Reading the interface of a minibinder against a DUF2600 protein

The target, a DUF2600 domain-containing protein from Syntrophomonadaceae: MAQTLVSQDSITPWFKNARHRTKQSKLLFHYVFSTIPYVEKLLAYWEWEASLCPNPELRKQALSSLQNKKFHCQGGAFFSTPRTGHEKILVELIVAYQTLCDYLDNLCDRANCTDERAFFQLHTSLLDALSPETVKHDYYRDYPYQDDGGYMDKLVDECQKCLAQLPSYSSVSDNAIHLAQLYISLQAYKHIDLERREGVLIEWANSCLKPYHEMLWQEFAAASGSTLGIFALFAMASKNETGPAVGRDLVKIYFPWICGLHILLDYLIDQEEDRQGGDLNFTFYYKDQFEMKERLQLFIKNSLTEADNMPDTTFTRTVVEGLLAMYLSDRKVKEQAMDQIAMDLVKTAGGGTAATLHLCQIVRKYYRQF

The starting binder, 63 residues long: MTEREKIALMFYLKQQGVDLDLDKFKTPEEVIQYVKERNPELGKPLKEAYKYNMDVFDAFDND

Here is the predicted structure of the unmutated complex.
């Protein structure tokens, strides 16, 4: 694998690409040694807040989301690494927003409630979080449990506070709301009763699918579940020069290909776990493993093509390469006998993915030595 | 060299595909000069990356 992807002959192209790899190295170093430690500090704070939740079921779900889904916040915080002067605000915002998303997912999945009306009401918290001047709603109105001690309100307040400090958020806020509305629809529909779930998901996805004629319905649904487009908009909002066209163009870069790649890789490595649990997995809708691999290769190719539409391509290519490195190096890949599929996907992405995998190994050695 | 100095250099060098035994060098400056002499295109970027990476470590300690 490494020799095929990062050969001795590629050393010359690496020298020709030294500027790109230098920028990438700086982003990843800052991410690993500055950003991630701050994420851990913020997660500890939210875990303490969650522990204060008075209702025992809500407390259980809040703590479980923080303890079991940390990597969502860690991964999303990569979007704070471009140096705009708002890096700490972006980490705080991303952690609060993603923590809210992960809590809401647990509330819809775990609390023996399948009422989509309740799920939509819960998710108005995401719309409020993205709207700094909006008063909050009664999120638990239609839900079987009440009184989280203000936990969800605090997450919404933190998002609003952080967004109010980003100089250009108003220019991209409609784009963030649009992506959040897709996320909310997916989350609400995927947690209803099993007899109706598939039909409702297909109908909803098809109603949105016309602009995306190359996508299958389950691929659009999967892409809607990624927060990466919203985090890209947050990062853009931290710059002084943005406008509505810039936000629209950024959404086109991230949605649906990069967002879909993100979520489809997550489902790929979870196939056995989801099969055993009887859980929804959008990769099960492919006819066979050959179609699944071909479609994933299409997502990789299109994601890298879209990344090249950025004025500075290094950041977004690093996002795509990092997604592949993180998910395809997971031991679940080998445990599910997916080694060949993973090798083919990494090969499709090129040598940058292999380099990113190697850097992860260096980081692990450093932390274990301490 | 300290472990942080080695990591700051190694992180950049590994990203470039350079496999160098840093234990053979006494100072970061020796590593930078060695790389510059062998691969002139990497000399300035390695120096800049090293300085950036050490600044990241210093900021981390002060928080």
């Amino acid at each position: 694998m490494a020799q095929t992807l990062v050969s001795q002959d590629s050393i010359t192209p690496w020298f020709k690409n030294a500027r790109h790899r230098t920028k990438q190295s700086k982003l990843l170093f800052h991410y690993v040694f500055s950003t991630i430690p701050y994420v851990e500090k913020l997660l500890a704070y939210w875990e303490w807040e969650a522990s204060l939740c008075p209702n025992p079921e809500l407390r259980k779900q809040a703590l479980s989301s923080l303890q079991n889904k940390k990597f969502h916040c860690q991964g999303g915080a990569f979007f704070s690494t471009p140096r705009t002067g708002h890096e700490k605000i972006l980490v705080e915002l991303i952690v609060a927003y993603q923590t809210l998303c992960d809590y809401l997912d647990n509330l819809c999945d775990r609390a023996n409630c399948t009422d989509e009306r309740a799920f939509f009401q819960l998710h108005t918290s995401l719309l409020d979080a993205l709207s700094p001047e909006t008063v909050k709603h009664d999120y638990y109105r239609d839900y079987p449990y009440q009184d989280d001690g203000g936990y969800m309100d605090k997450l919404v307040d933190e998002c609003q506070k952080c967004l109010a400090q980003l100089p250009s958020y108003s220019s991209v806020s409609d784009n963030a709301i649009h992506l959040a509305q897709l996320y909310i629809s997916l989350q609400a529909y995927k947690h209803i009763d099993l007899e109706r779930r598939e039909g409702v998901l297909i109908e909803w996805a098809n109603s949105c699918l016309k602009p995306y004629h190359e996508m299958l319905w389950q691929e659009f649904a999967a892409a809607s579940g990624s927060t990466l487009g919203i985090f890209a908009l947050f990062a853009m909002a931290s710059k002084n020069e943005t406008g509505p066209a810039v936000g629209r163009d950024l959404v086109k870069i991230y949605f649906p290909w990069i967002c879909g790649l993100h979520i489809l890789l997550d489902y790929l490595i979870d196939q056995e776990e989801d099969r055993q649990g009887g859980d929804l997995n959008f990769t099960f809708y492919y006819k066979d493993q050959f179609e699944m691999k071909e479609r994933l290769q299409l997502f990789i190719k299109n994601s890298l093509t879209e990344a090249d539409n950025m004025p500075d391509t290094t950041f977004t290519r690093t996002v795509v390469e990092g997604l592949l490195a993180m998910y395809l190096s997971d031991r679940k890949v080998k445990e599910q006998a997916m080694d060949q599929i993973a090798m083919d996907l990494v090969k499709t992405a090129g040598g940058g993915t292999a380099a990113t995998l190697h850097l992860c190994q260096i980081v692990r050695k450093y932390y274990r030595q301490f | 060299m300290t472990e942080r100095e080695k990591i700051a250099l190694m992180f950049y060098l590994k990203q470039q595909g350079v496999d160098l035994d840093l234990d053979k060098f006494k100072t970061p400056e020796e590593v930078i000069q060695y790389v510059k002499e062998r691969n002139p295109e990497l000399g300035k970027p390695l120096k800049e990356a090293y300085k950036y990476n050490m600044d990241v470590f210093d900021a981390f300690d002060n928080d």

The site is mostly helical. Target residues Leu28, Phe29, Phe33, Leu359, Ile362 and Val363 form a hydrophobic patch beside a more polar stretch that includes Arg21, Thr22, Gln24 and Ser25. The binder meets this surface with its first and third helices.

Nothing here is measured in the laboratory: all structures and effects on binding are computed. Each variant is compared with the parent, the best design up to that point.

Q: What does L9F do in the binder's first helix?

A: Predicted affinity is about the same, so the parent stays. Neither leucine nor phenylalanine makes lasting contact with the target, and the small shifts elsewhere bring no net benefit.

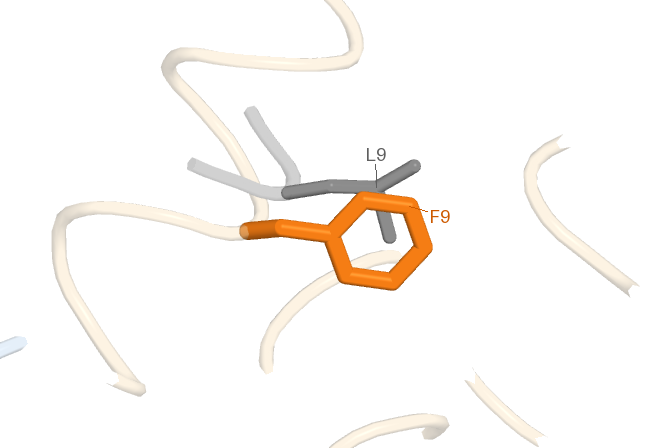
L9F, with the old side chain gray and the new one orange; target residues, blue in the close-ups, are too distant to appear here. Here and below, any dashes link polar atoms that lie close in one sampled model; the text counts only contacts that most of the models share.

Q: How does F11A, in the same helix, fare?

A: It is predicted to weaken binding, and Phe11 is retained. Its ring lies against target Leu28, Phe29, Phe33, Leu359 and Val363, while the alanine variant cannot be placed reliably on the target. A methyl group is probably too small to cover this patch.

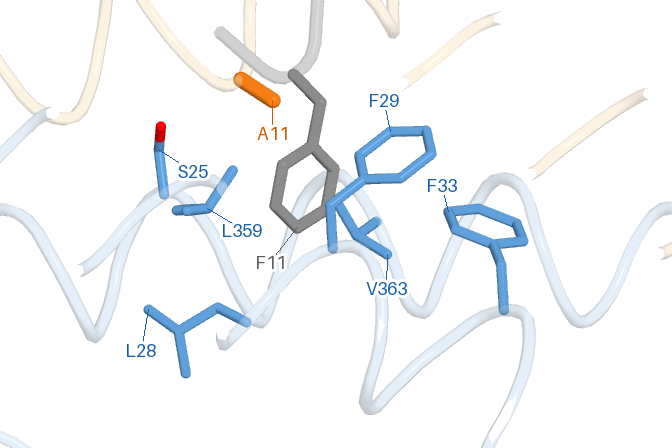
F11A with target Leu28, Phe29, Phe33, Leu359 and Val363.

Q: What happens with Y12P, one position along?

A: Predicted affinity increases greatly, making this the new parent. Binder Tyr12 touches and hydrogen-bonds to target Thr22, whereas proline rests on Ser25. Binder Gln16 now hydrogen-bonds to Thr22, and binder Phe11 and Arg38 reach target Val32 and Asp9, respectively. Proline often disrupts helices, but shedding the bulky ring may let this one settle more snugly.

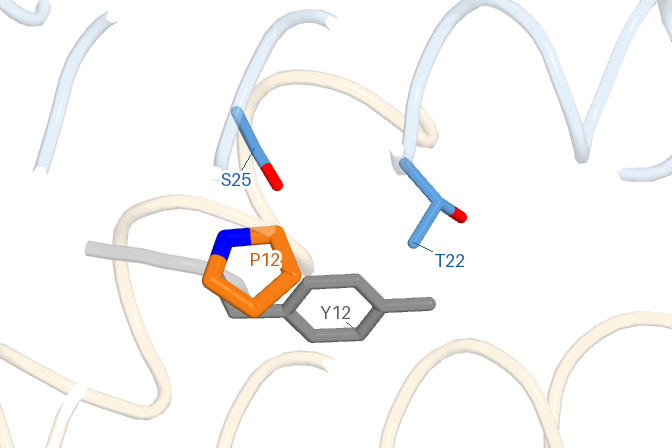
Y12P with target Thr22 and Ser25.

Q: What is the effect of D19K, a charge reversal in a binder loop?

A: Computed binding hardly moves, and the parent stands. Aspartate has no stable partner on the target, and lysine only grazes target Val6 and Ser10, so neither charge seems to matter much.

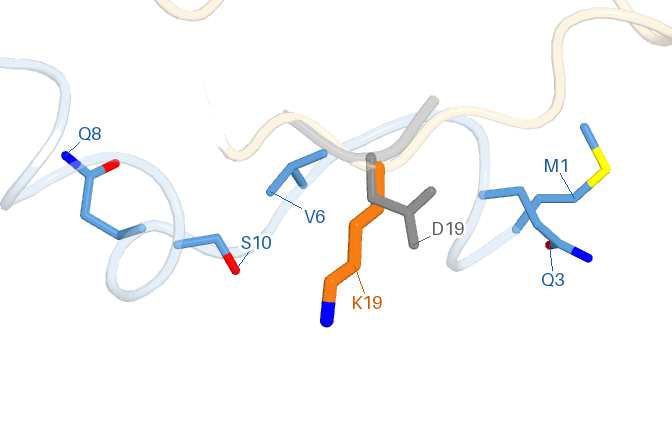
D19K with target Met1, Gln3, Val6, Gln8 and Ser10.

Q: How does Q15M, in the binder's first helix, compare?

A: It is expected to enhance affinity and is carried forward. Glutamine hydrogen-bonds to target Gln24 and Thr356. Methionine gives up those bonds, keeps contact with target Arg21, Gln24, Ser25 and Leu359, and adds Leu28 and Ala355. A flexible nonpolar chain appears to suit this partly hydrophobic spot, even though binder Tyr52 also loses hydrogen bonds.

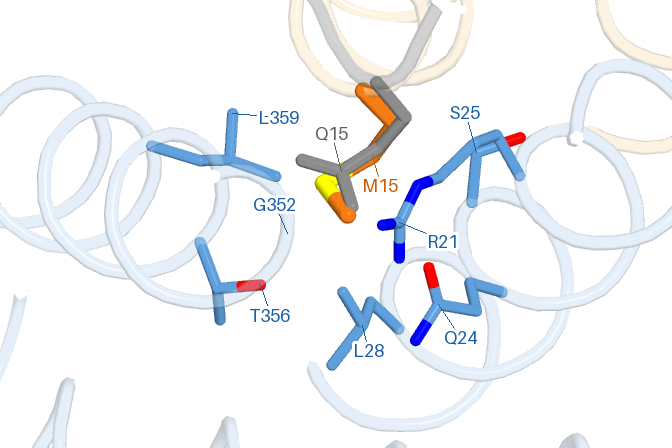
Q15M with target Arg21, Gln24, Ser25, Leu28, Thr356 and Leu359.

Q: What does P45E do in the binder's third helix?

A: Computed binding goes up, and the variant becomes the parent. Proline touches only target Thr22. Glutamate hydrogen-bonds to that residue, lies against target Ala18 and Arg19, and forms a salt bridge with Arg19, as binder Glu48 now does too. The gain could reflect charge pairing, broader packing or the removal of proline from this helix.

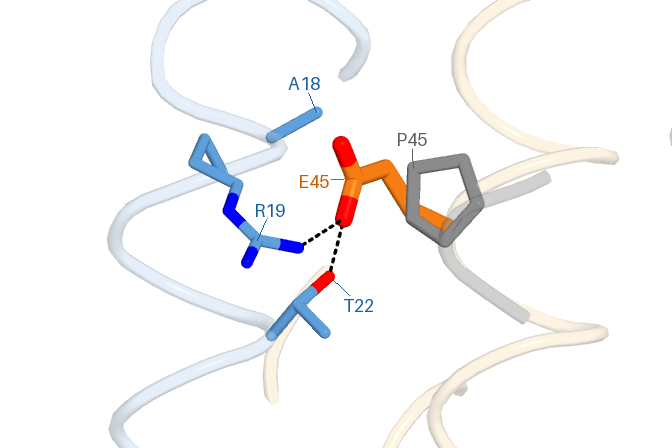
P45E with target Ala18, Arg19 and Thr22.

Q: What about F60V, farther along that helix?

A: This mutation is predicted to strengthen binding and is kept. Phenylalanine leans on target Pro37, while valine sits against Ser34. The smaller side chain may fit this edge of the site more easily, though the exchange of contacts alone does not show why.

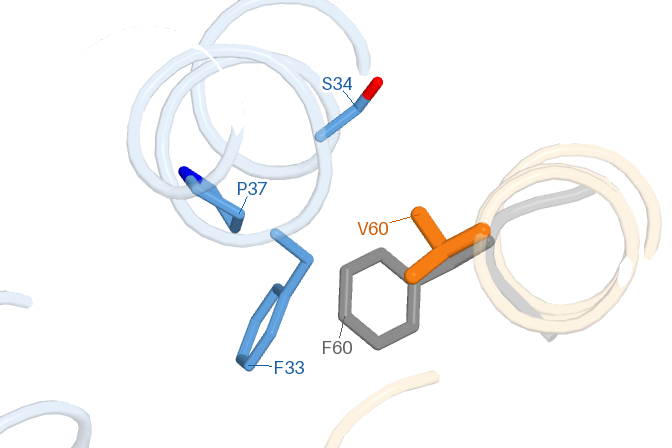
F60V with target Phe33, Ser34 and Pro37.

Q: How does M15F fare in the binder's first helix?

A: Predicted affinity decreases sharply, so Met15 stays. Methionine nestles among target Gln24, Ser25, Ala355 and Leu359, but with phenylalanine no dependable bound arrangement emerges. Since glutamine and methionine both fit, the rigid, wide ring is the likely obstacle.

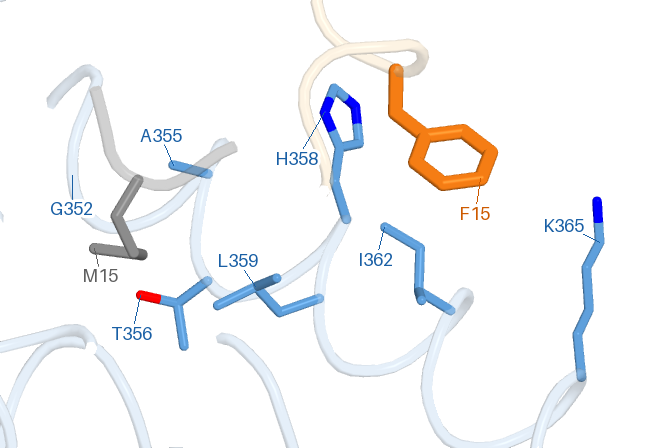
M15F laid onto the parent's pose, with target Gly352, Ala355, Thr356, His358 and Leu359.

Q: What follows from N53F in the binder's third helix?

A: The variant underperforms in silico by a wide margin and is dropped. Asparagine touches target Phe29, and phenylalanine adds Ser25 and Lys26. However, binder Ala8, Phe11 and Lys14 lose contact with target Phe29, Val32 and Leu359, respectively. The ring may push the first helix off the hydrophobic patch, a cost that new backbone hydrogen bonds elsewhere apparently cannot offset.

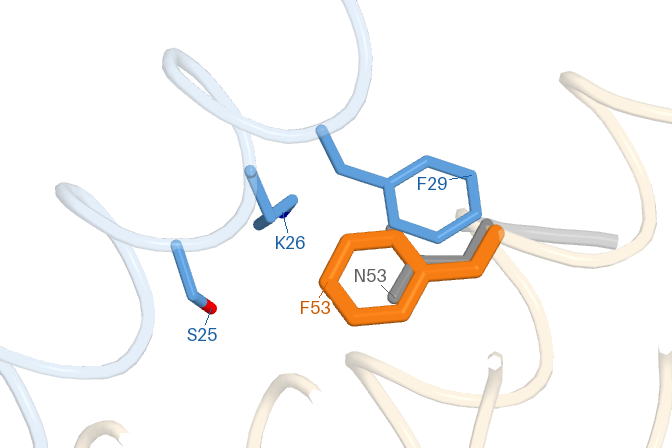
N53F with target Ser25, Lys26 and Phe29.

Q: What does K14M do in the binder's first helix?

A: Expected affinity is essentially unchanged, and Lys14 remains. Both side chains lie along target His358, Leu359 and Ile362, suggesting that lysine's hydrocarbon stem already supplies what methionine offers.

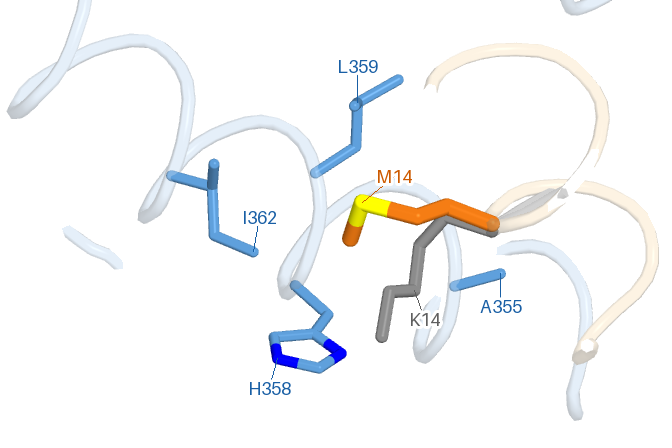
K14M with target Ala355, His358, Leu359 and Ile362.

Q: How does E41N, early in the binder's third helix, compare?

A: It performs about like the parent in silico and is not adopted. Glutamate touches target Ala18, while asparagine touches target Phe15. The glutamate has no salt bridge to the target, which may be why its charge is dispensable.

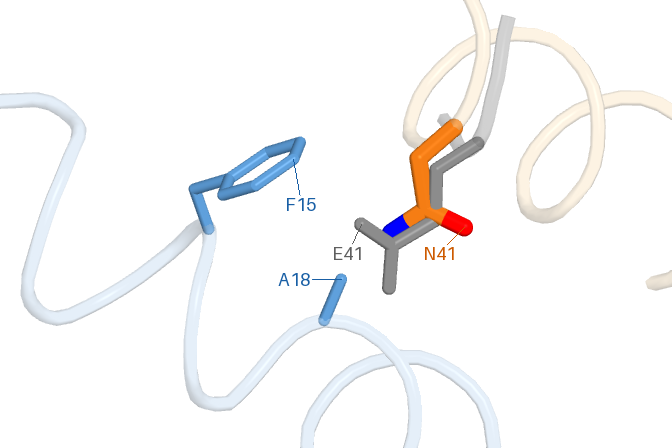
E41N with target Phe15 and Ala18.

Q: What happens with Q16M, at the end of the binder's first helix?

A: Computed binding holds roughly level, so Gln16 stays. Glutamine hydrogen-bonds to target Thr22 and the backbone of Ala18, and its own backbone pairs with that of target Trp14. Methionine merely brushes this region, and the salt bridges to target Arg19 disappear. New packing by binder Pro12, Met15 and Leu42 may compensate.

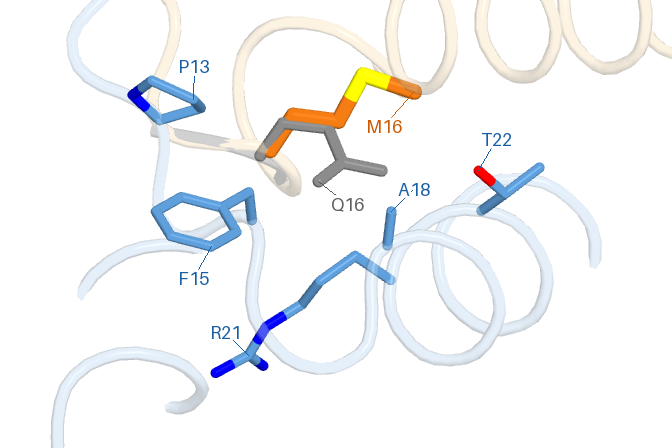
Q16M with target Pro13, Phe15, Ala18, Arg21 and Thr22.

Q: What is the effect of R38H in the binder's second helix?

A: Little change in affinity is predicted, and the parent is kept. Arginine runs along the target loop from Gln8 to Ile11, with hydrogen bonds to its backbone. Histidine touches only Ile11, while binder Asp19 gains hydrogen bonds to target Ser10. This loop seems able to accept different partners.

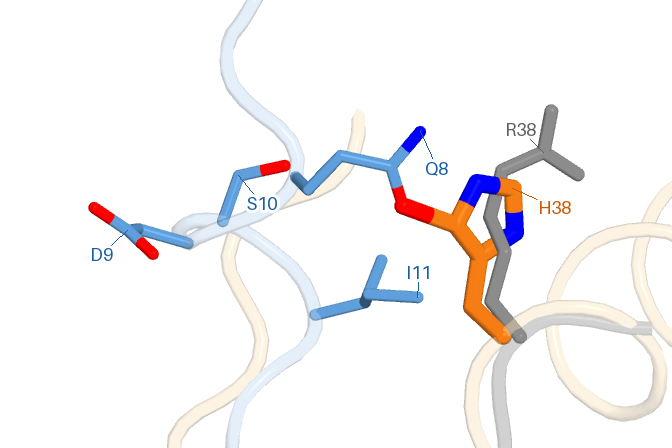
R38H with target Gln8, Asp9, Ser10 and Ile11.

Q: How does E45L fare in the binder's third helix?

A: Predicted affinity stays about where it is, and Glu45 remains. Leucine covers the same target residues, Ala18, Arg19 and Thr22, without the salt bridge or hydrogen bond, while binder Met15 and Ala49 regain contacts. Glutamate's advantage over proline may therefore owe more to packing or helix geometry than to charge.

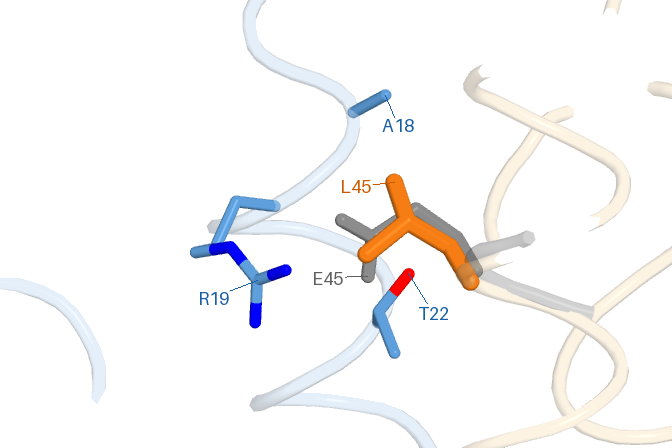
E45L with target Ala18, Arg19 and Thr22.

The best design carries Y12P, Q15M, P45E and F60V, and far outperforms the starting binder in silico. Its sequence: MTEREKIALMFPLKMQGVDLDLDKFKTPEEVIQYVKERNPELGKELKEAYKYNMDVFDAVDND

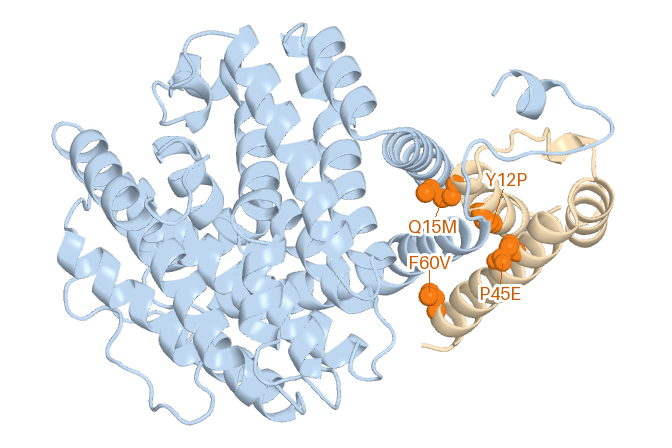
The whole final complex, with the target pale blue, the binder pale orange and the side chains that differ from the start as orange spheres.

Against this target, the predictions favor a hydrophobic center with carefully sized side chains. Binder Phe11 supplies a large ring to the patch around target Phe29 and Phe33, flanked by binder Ile7, Val56 and Phe57, which are not varied here. On the binder, position 15 does best with flexible, nonpolar methionine, positions 12 and 60 with compact proline and valine, and position 45 with glutamate or leucine reaching target Ala18, Arg19 and Thr22.

Binder positions 9, 14, 16, 19, 38 and 41 tolerate the mutations tried, without benefit. The predictions argue against shrinking Phe11 to alanine, leaving proline at 45, or placing bulky aromatic rings at 12, 15, 53 or 60.